Designing a minibinder against an Actinomycetes oxidoreductase

The target is an oxidoreductase from Actinomycetes, possibly one domain of the full protein.

Target sequence: MTHPQDISDRIVMVTGAGRGIGRALAVGLAELGARVVVLTRAAATAEQVADEITRRCGDDRALPVVADVTDEEQVAAAVDRVDRHWGRLDALINNAGAMATGRPVLDMAADEFRSMLETNLVSAFLVTRHAAPLIIRSGGGRIVYMSSKGAVESRAGASAYGASKAGMNILSNVVHQELADQGIRTVAIAPGLTDTPGMREVAGEDHVAQVATTYPGGRVGQPEDVVGLCAYLCSDAGRHLSGTFVMLRP

Starting binder, 90 residues: GDDDDDDDDEMLEQVEALYDQVDDDSIASLNPLYRFVEAVKVYLDEEEADIVLQYYNHYMDQKGKLTYKEIMRQLIKLVKRILEVRRKRR

The predicted pose of the binder on its target:
């Protein structure tokens, strides 16, 4: 009997896997024994992350895939490539997206609003639409949506971003309602500020420590917090948690 | 080199000028904050810009506890640190 938290040889697609939390998820899940589809817009970054996984975890642990997640034909081709390479998909982490950079509603161009919805919400729908059939054929699995505190706690300047992330939470709930009987389990998660390796290399440890003092727990989120949660969600142990939203609170 | 140092100085000049446009009590201060984000995307590489935007969103989520001027000051401090790290790597 395998441990219910074991994700060895589960095939996990991570979108936006080239940097930040996406890269941390790709590397961290592979270190826990998963096989990872490293999906990015740029071949160089997909290959860099896949090479890092190969160095740490050995051969046949990463598949670099290039796709613009806003382009449905590229998404379909990316899922096709996973199907040809491993013949299955056990989990999807919708992490690709843009962060809030917004303006007051009265100063925001309509195309600026549309672009945020396209990048964060429509893309998650497109990847779900094409990946879910493969997950179902593989016996079911997990779909994670990288949401935000901004999905439920609004602020000035975040109209488009908040709408996109709130919409992502609703999409997660609807996918659960429609596909749970075919073995799909969903969750939207809000990781919060996470101290990734890139952040330490660029901003320095002093800056991270300064921010930590503003939190009740005295601690900035760490990659292992998000990786651990996603590993749990992608394992048998996490299967009863579905159709809901989980916020990591510092 | 010298061209990289000129771009760093130009960025610092631009973002510090934006600080002077920030008014703690006005929603209009979102406009110089947005222009700060635009400068970040122009002058910093993708990974550096991503990091600054993570902090931008962290500080903006604390607007009830921080003023717009305090937020901009923290972001400029972060940019200065990033440029310092770049200089050491050269």
């Amino acid at each position: 009997m395998t441990h219910p938290q074991d994700i060895s040889d589960r095939i996990v697609m991570v979108t936006g896997a080239g940097r930040g939390i996406g890269r941390a998820l790709a590397v961290g899940l592979a270190e826990l024994g998963a096989r990872v589809v490293v999906l990015t817009r740029a071949a160089a970054t997909a290959e860099q992350v896949a090479d890092e996984i190969t160095r740490r975890c050995g051969d046949d642990r990463a598949l670099p895939v290039v796709a613009d997640v806003t382009d449905e034909e590229q998404v379909a081709a990316a899922v096709d490539r996973v199907d040809r390479h491993w013949g299955r998909l056990d989990a999807l982490i919708n992490n690709a997206g843009a962060m809030a950079t917004g303006r007051p509603v009265l100063d925001m161009a309509a195309d600026e609003f549309r672009s945020m919805l396209e990048t964060n919400l429509v893309s998650a729908f497109l990847v779900t639409r094409h990946a879910a059939p493969l997950i179902i054929r593989s016996g079911g699995g997990r779909i994670v949506y990288m949401s935000s505190k901004g999905a439920v706690e609004s602020r000035a300047g975040a109209s488009a971003y908040g709408a996109s992330k709130a919409g992502m939470n609703i999409l997660s709930n609807v996918v659960h309602q429609e596909l749970a009987d075919q073995g799909i389990r969903t969750v939207a998660i809000a990781p919060g500020l996470t101290d990734t390796p890139g952040m330490r290399e660029v901003a320095g440890e002093d800056h991270v420590a300064q921010v930590a003092t503003t939190y009740p727990g005295g601690r900035v989120g760490q990659p292992e917090d998000v990786v651990g949660l996603c590993a749990y969600l992608c394992s048998d142990a996490g299967r009863h948690l579905s159709g809901t939203f989980v916020m990591l609170r510092p | 080199g010298d061209d990289d140092d000129d771009d760093d100085d130009e960025m610092l000049e631009q973002v510090e000028a934006l600080y002077d446009q920030v008014d703690d009590d006005s929603i209009a201060s979102l406009n110089p904050l947005y222009r700060f984000v635009e400068a970040v995307k122009v002058y910093l590489d993708e990974e550096e810009a991503d990091i600054v935007l993570q902090y931008y969103n962290h500080y903006m989520d604390q607007k009830g506890k921080l003023t717009y001027k305090e937020i901009m000051r923290q972001l400029i401090k972060l940019v200065k640190r990033i440029l310092e790290v770049r200089r050491k790597r050269r």

The target's site combines a helical stretch, including M199, V202, A203, H207 and V211, with loops carrying R19, M99 through P104, R155, L193 and Y215. All structures and binding outcomes here are computed, and none comes from an experiment. Each step edits the binder and is compared with the reference, the best design up to that point.

1. What does N57→L/R81→V do? Binder N57, in helix 3, hydrogen-bonds to target R155 and the A100 backbone; R81, in helix 4, bonds to the target's A203 backbone. Result: Predicted binding is about the same, and the starting design remains the reference. L57 lies against target M99 and Y161, and V81 against A203. Nonpolar contact may offset the lost hydrogen bonds.

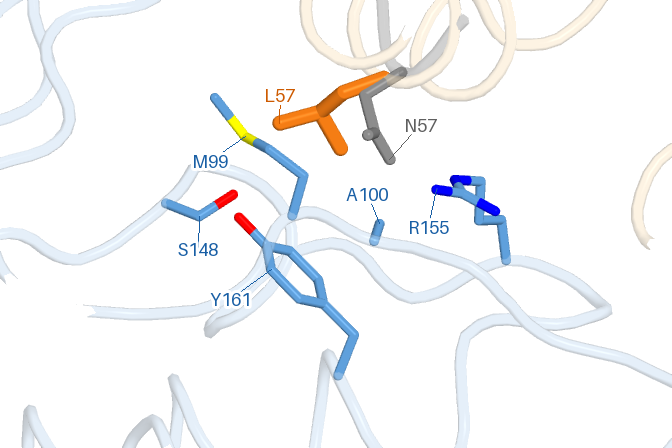
N57→L near target M99, A100, R155 and Y161, with the old side chain gray, the new one orange and target residues blue. Only one of the repeated predictions is pictured each time, with dashes for its possible hydrogen bonds; the description keeps to bonds found in a majority of the models.

2. How does I51→V/K77→S fare? Binder I51, in helix 3, rests on target M199 and V202, while K77, in helix 4, only grazes target Q210. Result: Predicted binding is stronger, and both edits enter the reference. V51 keeps the same hydrophobic partners, and S77 makes no lasting contact, so the contacts do not explain the gain.

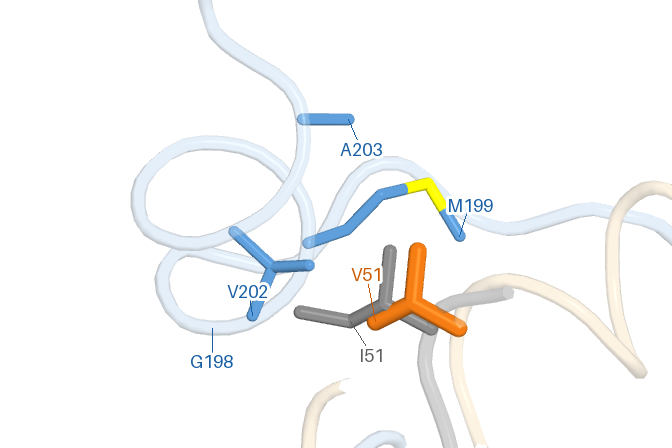
I51→V beside target M199, V202 and A203.

3. What follows from E48→L/Y56→R? In binder helix 3, E48 touches target V202 and Y56 touches target G102. Result: Predicted binding barely moves, so the reference stays. L48 still meets V202, and R56 hydrogen-bonds to the target's T101 backbone. A salt bridge from binder E38 to target R103 disappears, so gains and losses may cancel.

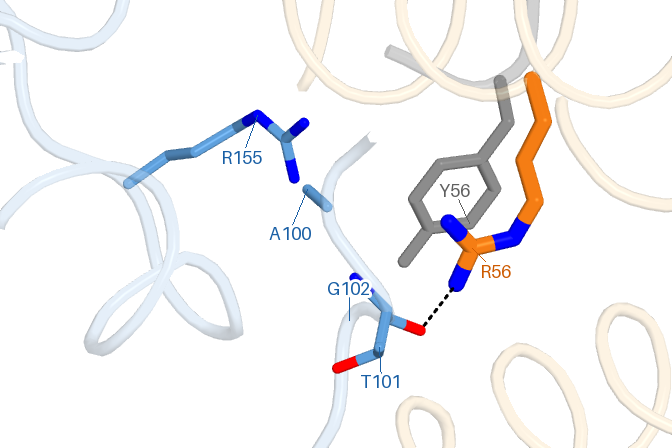
Y56→R beside target T101 and G102.

4. What about Q74→F/R81→H, both in helix 4? Binder Q74 currently has no stable partner, and R81 lies on target H207 and hydrogen-bonds to Q210. Result: This pair makes predicted binding stronger and is carried forward. F74 settles on target Q210, while H81 bonds to the target's A203 backbone and fits against A203, G204 and H207. The two rings plausibly seat helix 4 more closely, though their contributions cannot be separated.

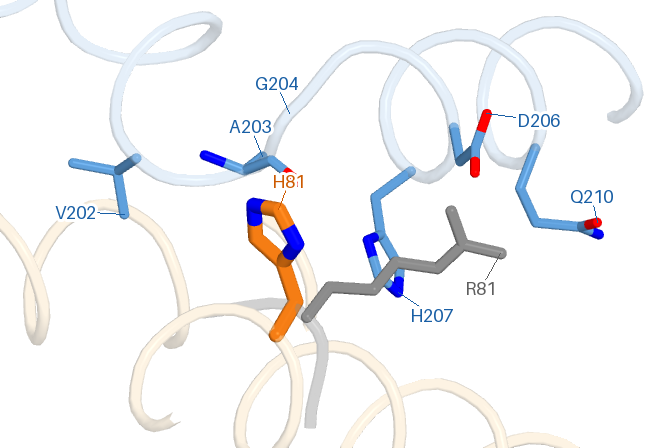
R81→H among target A203, G204, H207 and Q210.

5. What happens with V51→K/L78→K? Binder V51 contacts target M199 and V202; L78, in helix 4, contacts target A203 and H207. Result: Predicted binding is far weaker, and the pair is dropped. No reliable pose emerges, so new contacts cannot be described. Burying charged lysines against this largely nonpolar patch is probably costly.

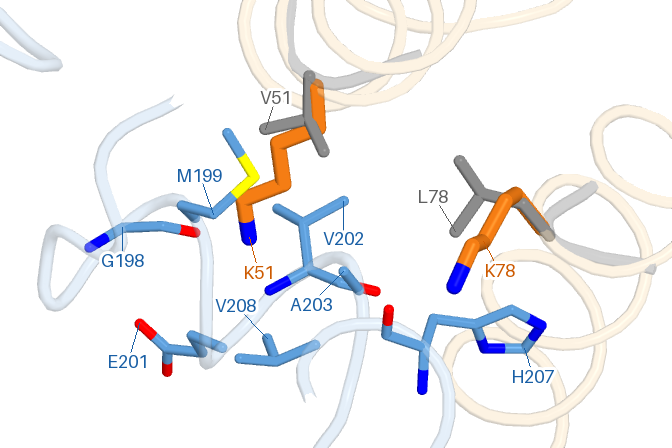
V51→K/L78→K overlaid on the reference pose, near target M199, V202, A203 and H207.

6. How does E46→A/Y55→P turn out? In helix 3, binder E46 brushes target R19. Y55 spans target L193, M199, A203, H207 and V211, hydrogen-bonding to the backbone of H207 and V208. Result: Much weaker binding is predicted, and the reference holds. A46 touches R19, but P55 keeps only L193. Proline removes most of the tyrosine's contacts and may also distort the helix, making it the likelier cause.

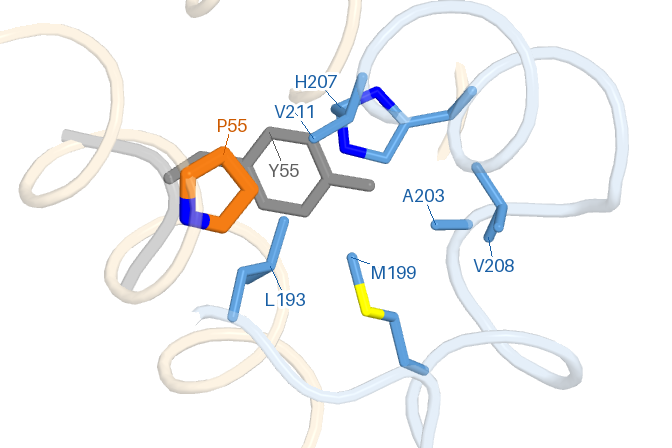
Y55→P amid target L193, M199, H207 and V211.

7. What is the effect of D50→E/N57→Q, which lengthens two helix 3 side chains? Binder D50 touches target R19; N57 touches target A100 and hydrogen-bonds to R155. Result: Predicted binding is essentially unchanged, and neither edit is kept. E50 forms a salt bridge with R19, and Q57 bonds to target Y161 and the A100 backbone. These polar contacts may be worth little more than those they replace.

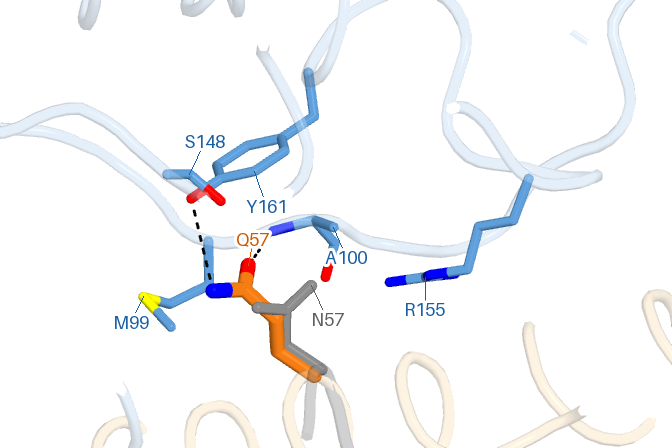
N57→Q near target A100, R155 and Y161.

8. What does E46→L/D61→S bring? Binder E46 has only fleeting contact with target R19, while D61, further along helix 3, forms salt bridges with target R155 and R249. Result: The variant matches the reference in predicted binding and does not replace it. L46 hardly reaches R19, and S61 only skims target K149, R155 and R249. The lost bridges seem dispensable, perhaps because water competes for these charges.

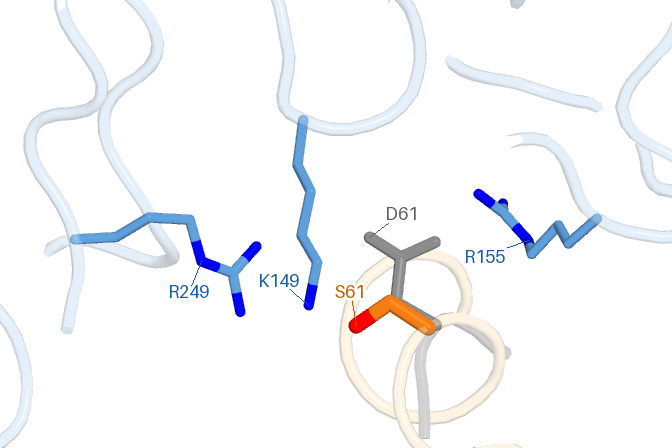
D61→S near target K149, R155 and R249.

9. Where does V37→A/L53→F lead? Binder V37, in helix 2, has no persistent contact, and L53, in helix 3, leans on target M99. Result: Predicted binding becomes stronger, giving a new reference. A37 meets target G102, F53 covers target M99 and A100, and binder K41 gains a salt bridge to target E112, though it also nears the like-charged R103. A smaller side chain and a broader one may together fit this loop better.

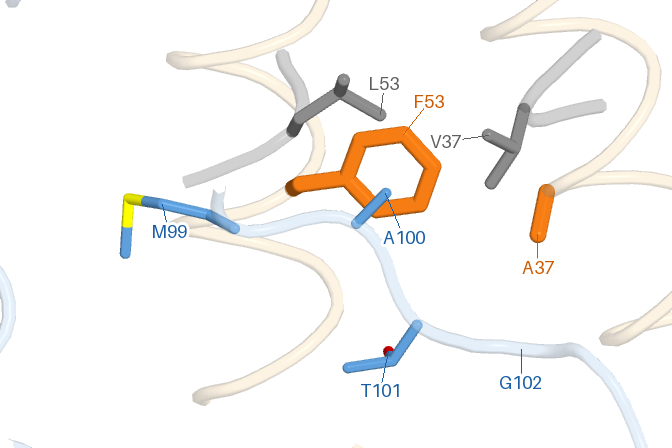
L53→F/V37→A along target M99, A100, T101 and G102.

10. What comes of Y59→L/V85→K? Binder Y59, in helix 3, sits against target V211; V85, in helix 4, has no regular partner. Result: Predicted binding is weaker, so both edits are discarded. L59 scarcely reaches V211, while K85 hydrogen-bonds to the target's E201 backbone. The new bond may not repay the loss of aromatic packing.

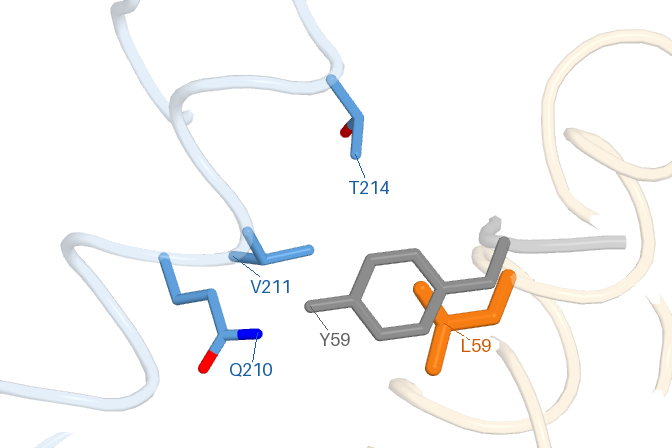
Y59→L near target Q210, V211 and T214.

11. How does Y55→I/H58→D compare? Binder Y55 reaches from target L193 and M199 across to H207 and V211. H58, a helical turn away, touches target V211 and hydrogen-bonds to T214 and Y215. Result: Predicted binding stays about level, leaving the reference in place. I55 retains L193 and M199, while D58 bonds to Y215 and forms a salt bridge with target R249. That bridge may compensate for reduced packing. Tyrosine thus appears replaceable at 55, which fits the idea that proline's backbone effect matters in step 6.

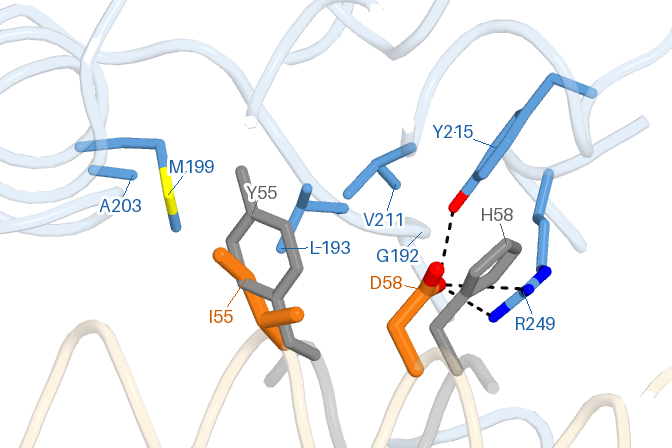
Y55→I/H58→D among target L193, M199, Y215 and R249.

12. What does Q62→S/S77→D change? Binder Q62, in helix 3, lightly touches target T214. S77 now hydrogen-bonds to target H207, with backbone bonding as well. Result: The prediction is for weaker binding, and the edits are set aside. S62 has no steady partner, and D77 only brushes H207. Losing the hydrogen bonds to H207 is a plausible cause, although the edit at 62 may contribute.

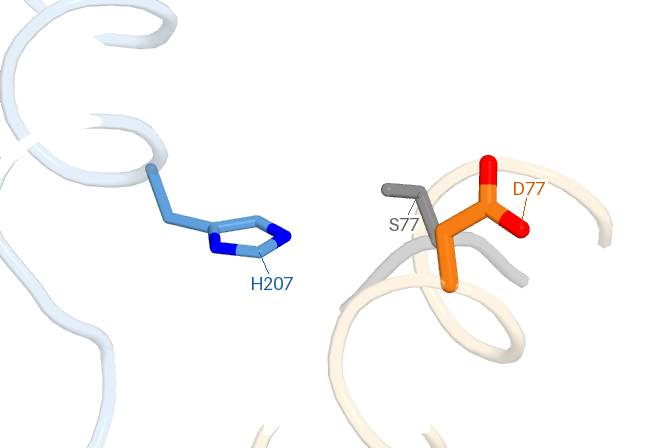
S77→D beside target H207.

13. What happens after E47→Q/F74→E? Binder E47, in helix 3, touches target R19 and V202, and F74 rests on target Q210. Result: Predicted binding weakens, and the reference is retained. Q47 keeps only V202, while E74 hydrogen-bonds to Q210. Removing a negative charge near R19 could hurt, as could trading the ring's broad contact for a hydrogen bond.

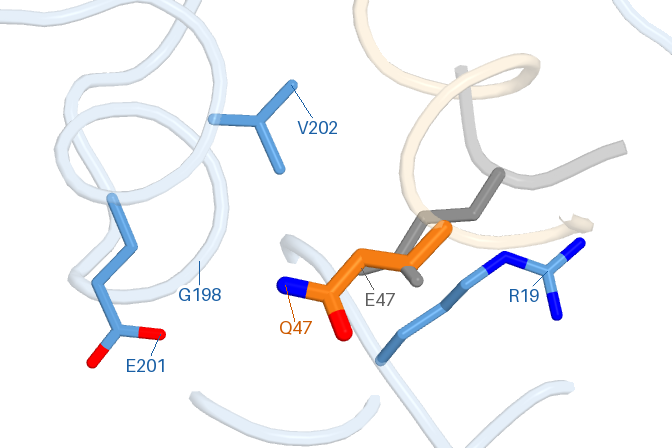
E47→Q near target R19 and V202.

14. How does F53→Q/H58→I perform? Binder F53 covers target M99 and A100, and H58 hydrogen-bonds to target T214 and Y215. Result: Binding is predicted to be far weaker, so neither edit stays. Q53 touches only M99; I58 lies against target L193, V211 and Y215 without hydrogen-bonding. The likely problem is a double mismatch: a polar group on a nonpolar surface, and a nonpolar group beside hydroxyls. Aspartate at 58, tolerated in step 11, preserves the Y215 bond.

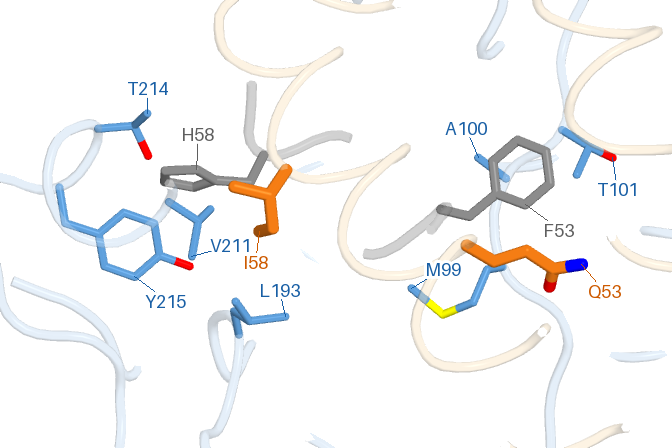
H58→I/F53→Q with target M99, A100, T214 and Y215.

15. What does F74→Q/H81→R do? Binder F74 lies on target Q210, while H81 contacts target A203, G204 and H207 and bonds to the A203 backbone. Result: Predicted binding is weaker, and the reference stands. Q74 finds no stable partner, and R81 keeps only H207. Undoing step 4 supports the value of that pair without showing which residue matters more.

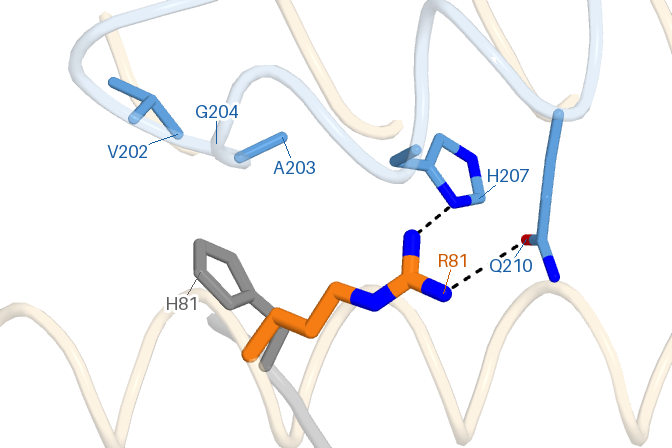
H81→R near target A203, G204 and H207.

16. What about Y34→H/H81→L? Binder Y34, in helix 2, rests on target G102 and P104, and H81 sits against target A203, G204 and H207. Result: A large drop in predicted binding leaves the reference unchanged. H34 hydrogen-bonds to target R103 and the T101 backbone, while L81 retains only H207. Losing histidine's fit at 81 probably contributes, as suspected in step 15, but the change at 34 could also account for much of the drop.

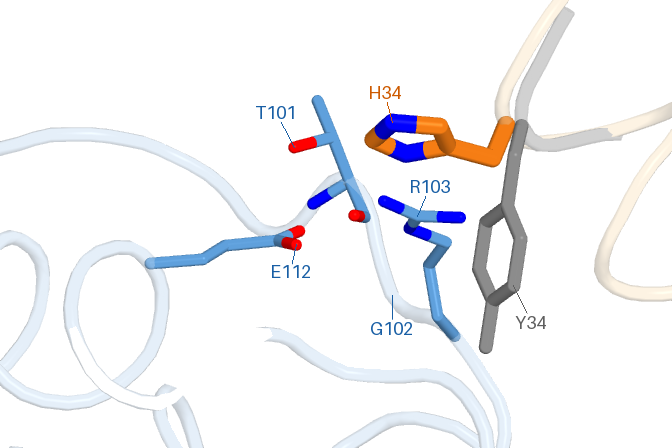
Y34→H near target T101, G102 and R103, with the earlier binder overlaid on the new pose.

The best design is the one from step 9, carrying V37→A/I51→V/L53→F/Q74→F/K77→S/R81→H. Its predicted binding is far stronger than the starting design's, and its interface is modelled with confidence.

Final sequence: GDDDDDDDDEMLEQVEALYDQVDDDSIASLNPLYRFAEAVKVYLDEEEADVVFQYYNHYMDQKGKLTYKEIMRFLISLVKHILEVRRKRR

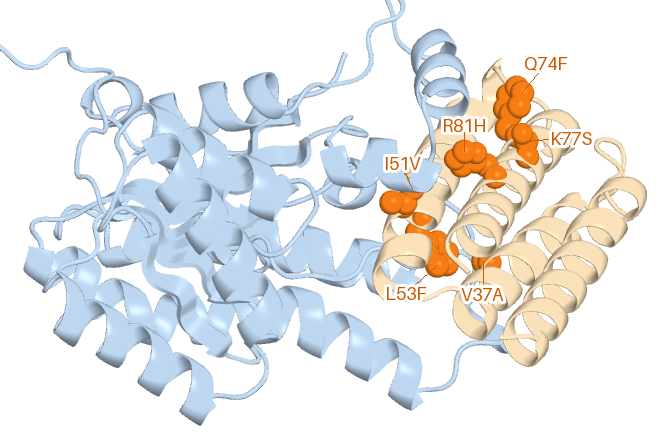
The final complex, with the target pale blue, the binder pale orange and side chains that differ from the start as orange spheres.

What does this target want from a binder? Because every step changes two residues, preferences at single positions are inferences. The predictions favor a hydrophobic core on binder helix 3: valine at 51 against target M199 and V202, phenylalanine at 53 over M99 and A100, tyrosine or perhaps isoleucine at 55 against L193 and M199, and tyrosine at 59 on V211. Binder position 58 appears to need a polar side chain that can bond to target Y215.

On binder helix 4, they favor F74 against target Q210, S77 and L78 at H207, and H81 by the A203 backbone. On helix 2, binder Y34 and a small residue at 37 suit the target's G102 loop. Binder positions 48, 56, 57 and 61 tolerate the substitutions tried, and extra hydrogen bonds or salt bridges do not reliably improve predicted binding. The predictions argue against lysines in the nonpolar patch, proline within helix 3, acids at 74 or 77, and giving up the rings at 53 and 81.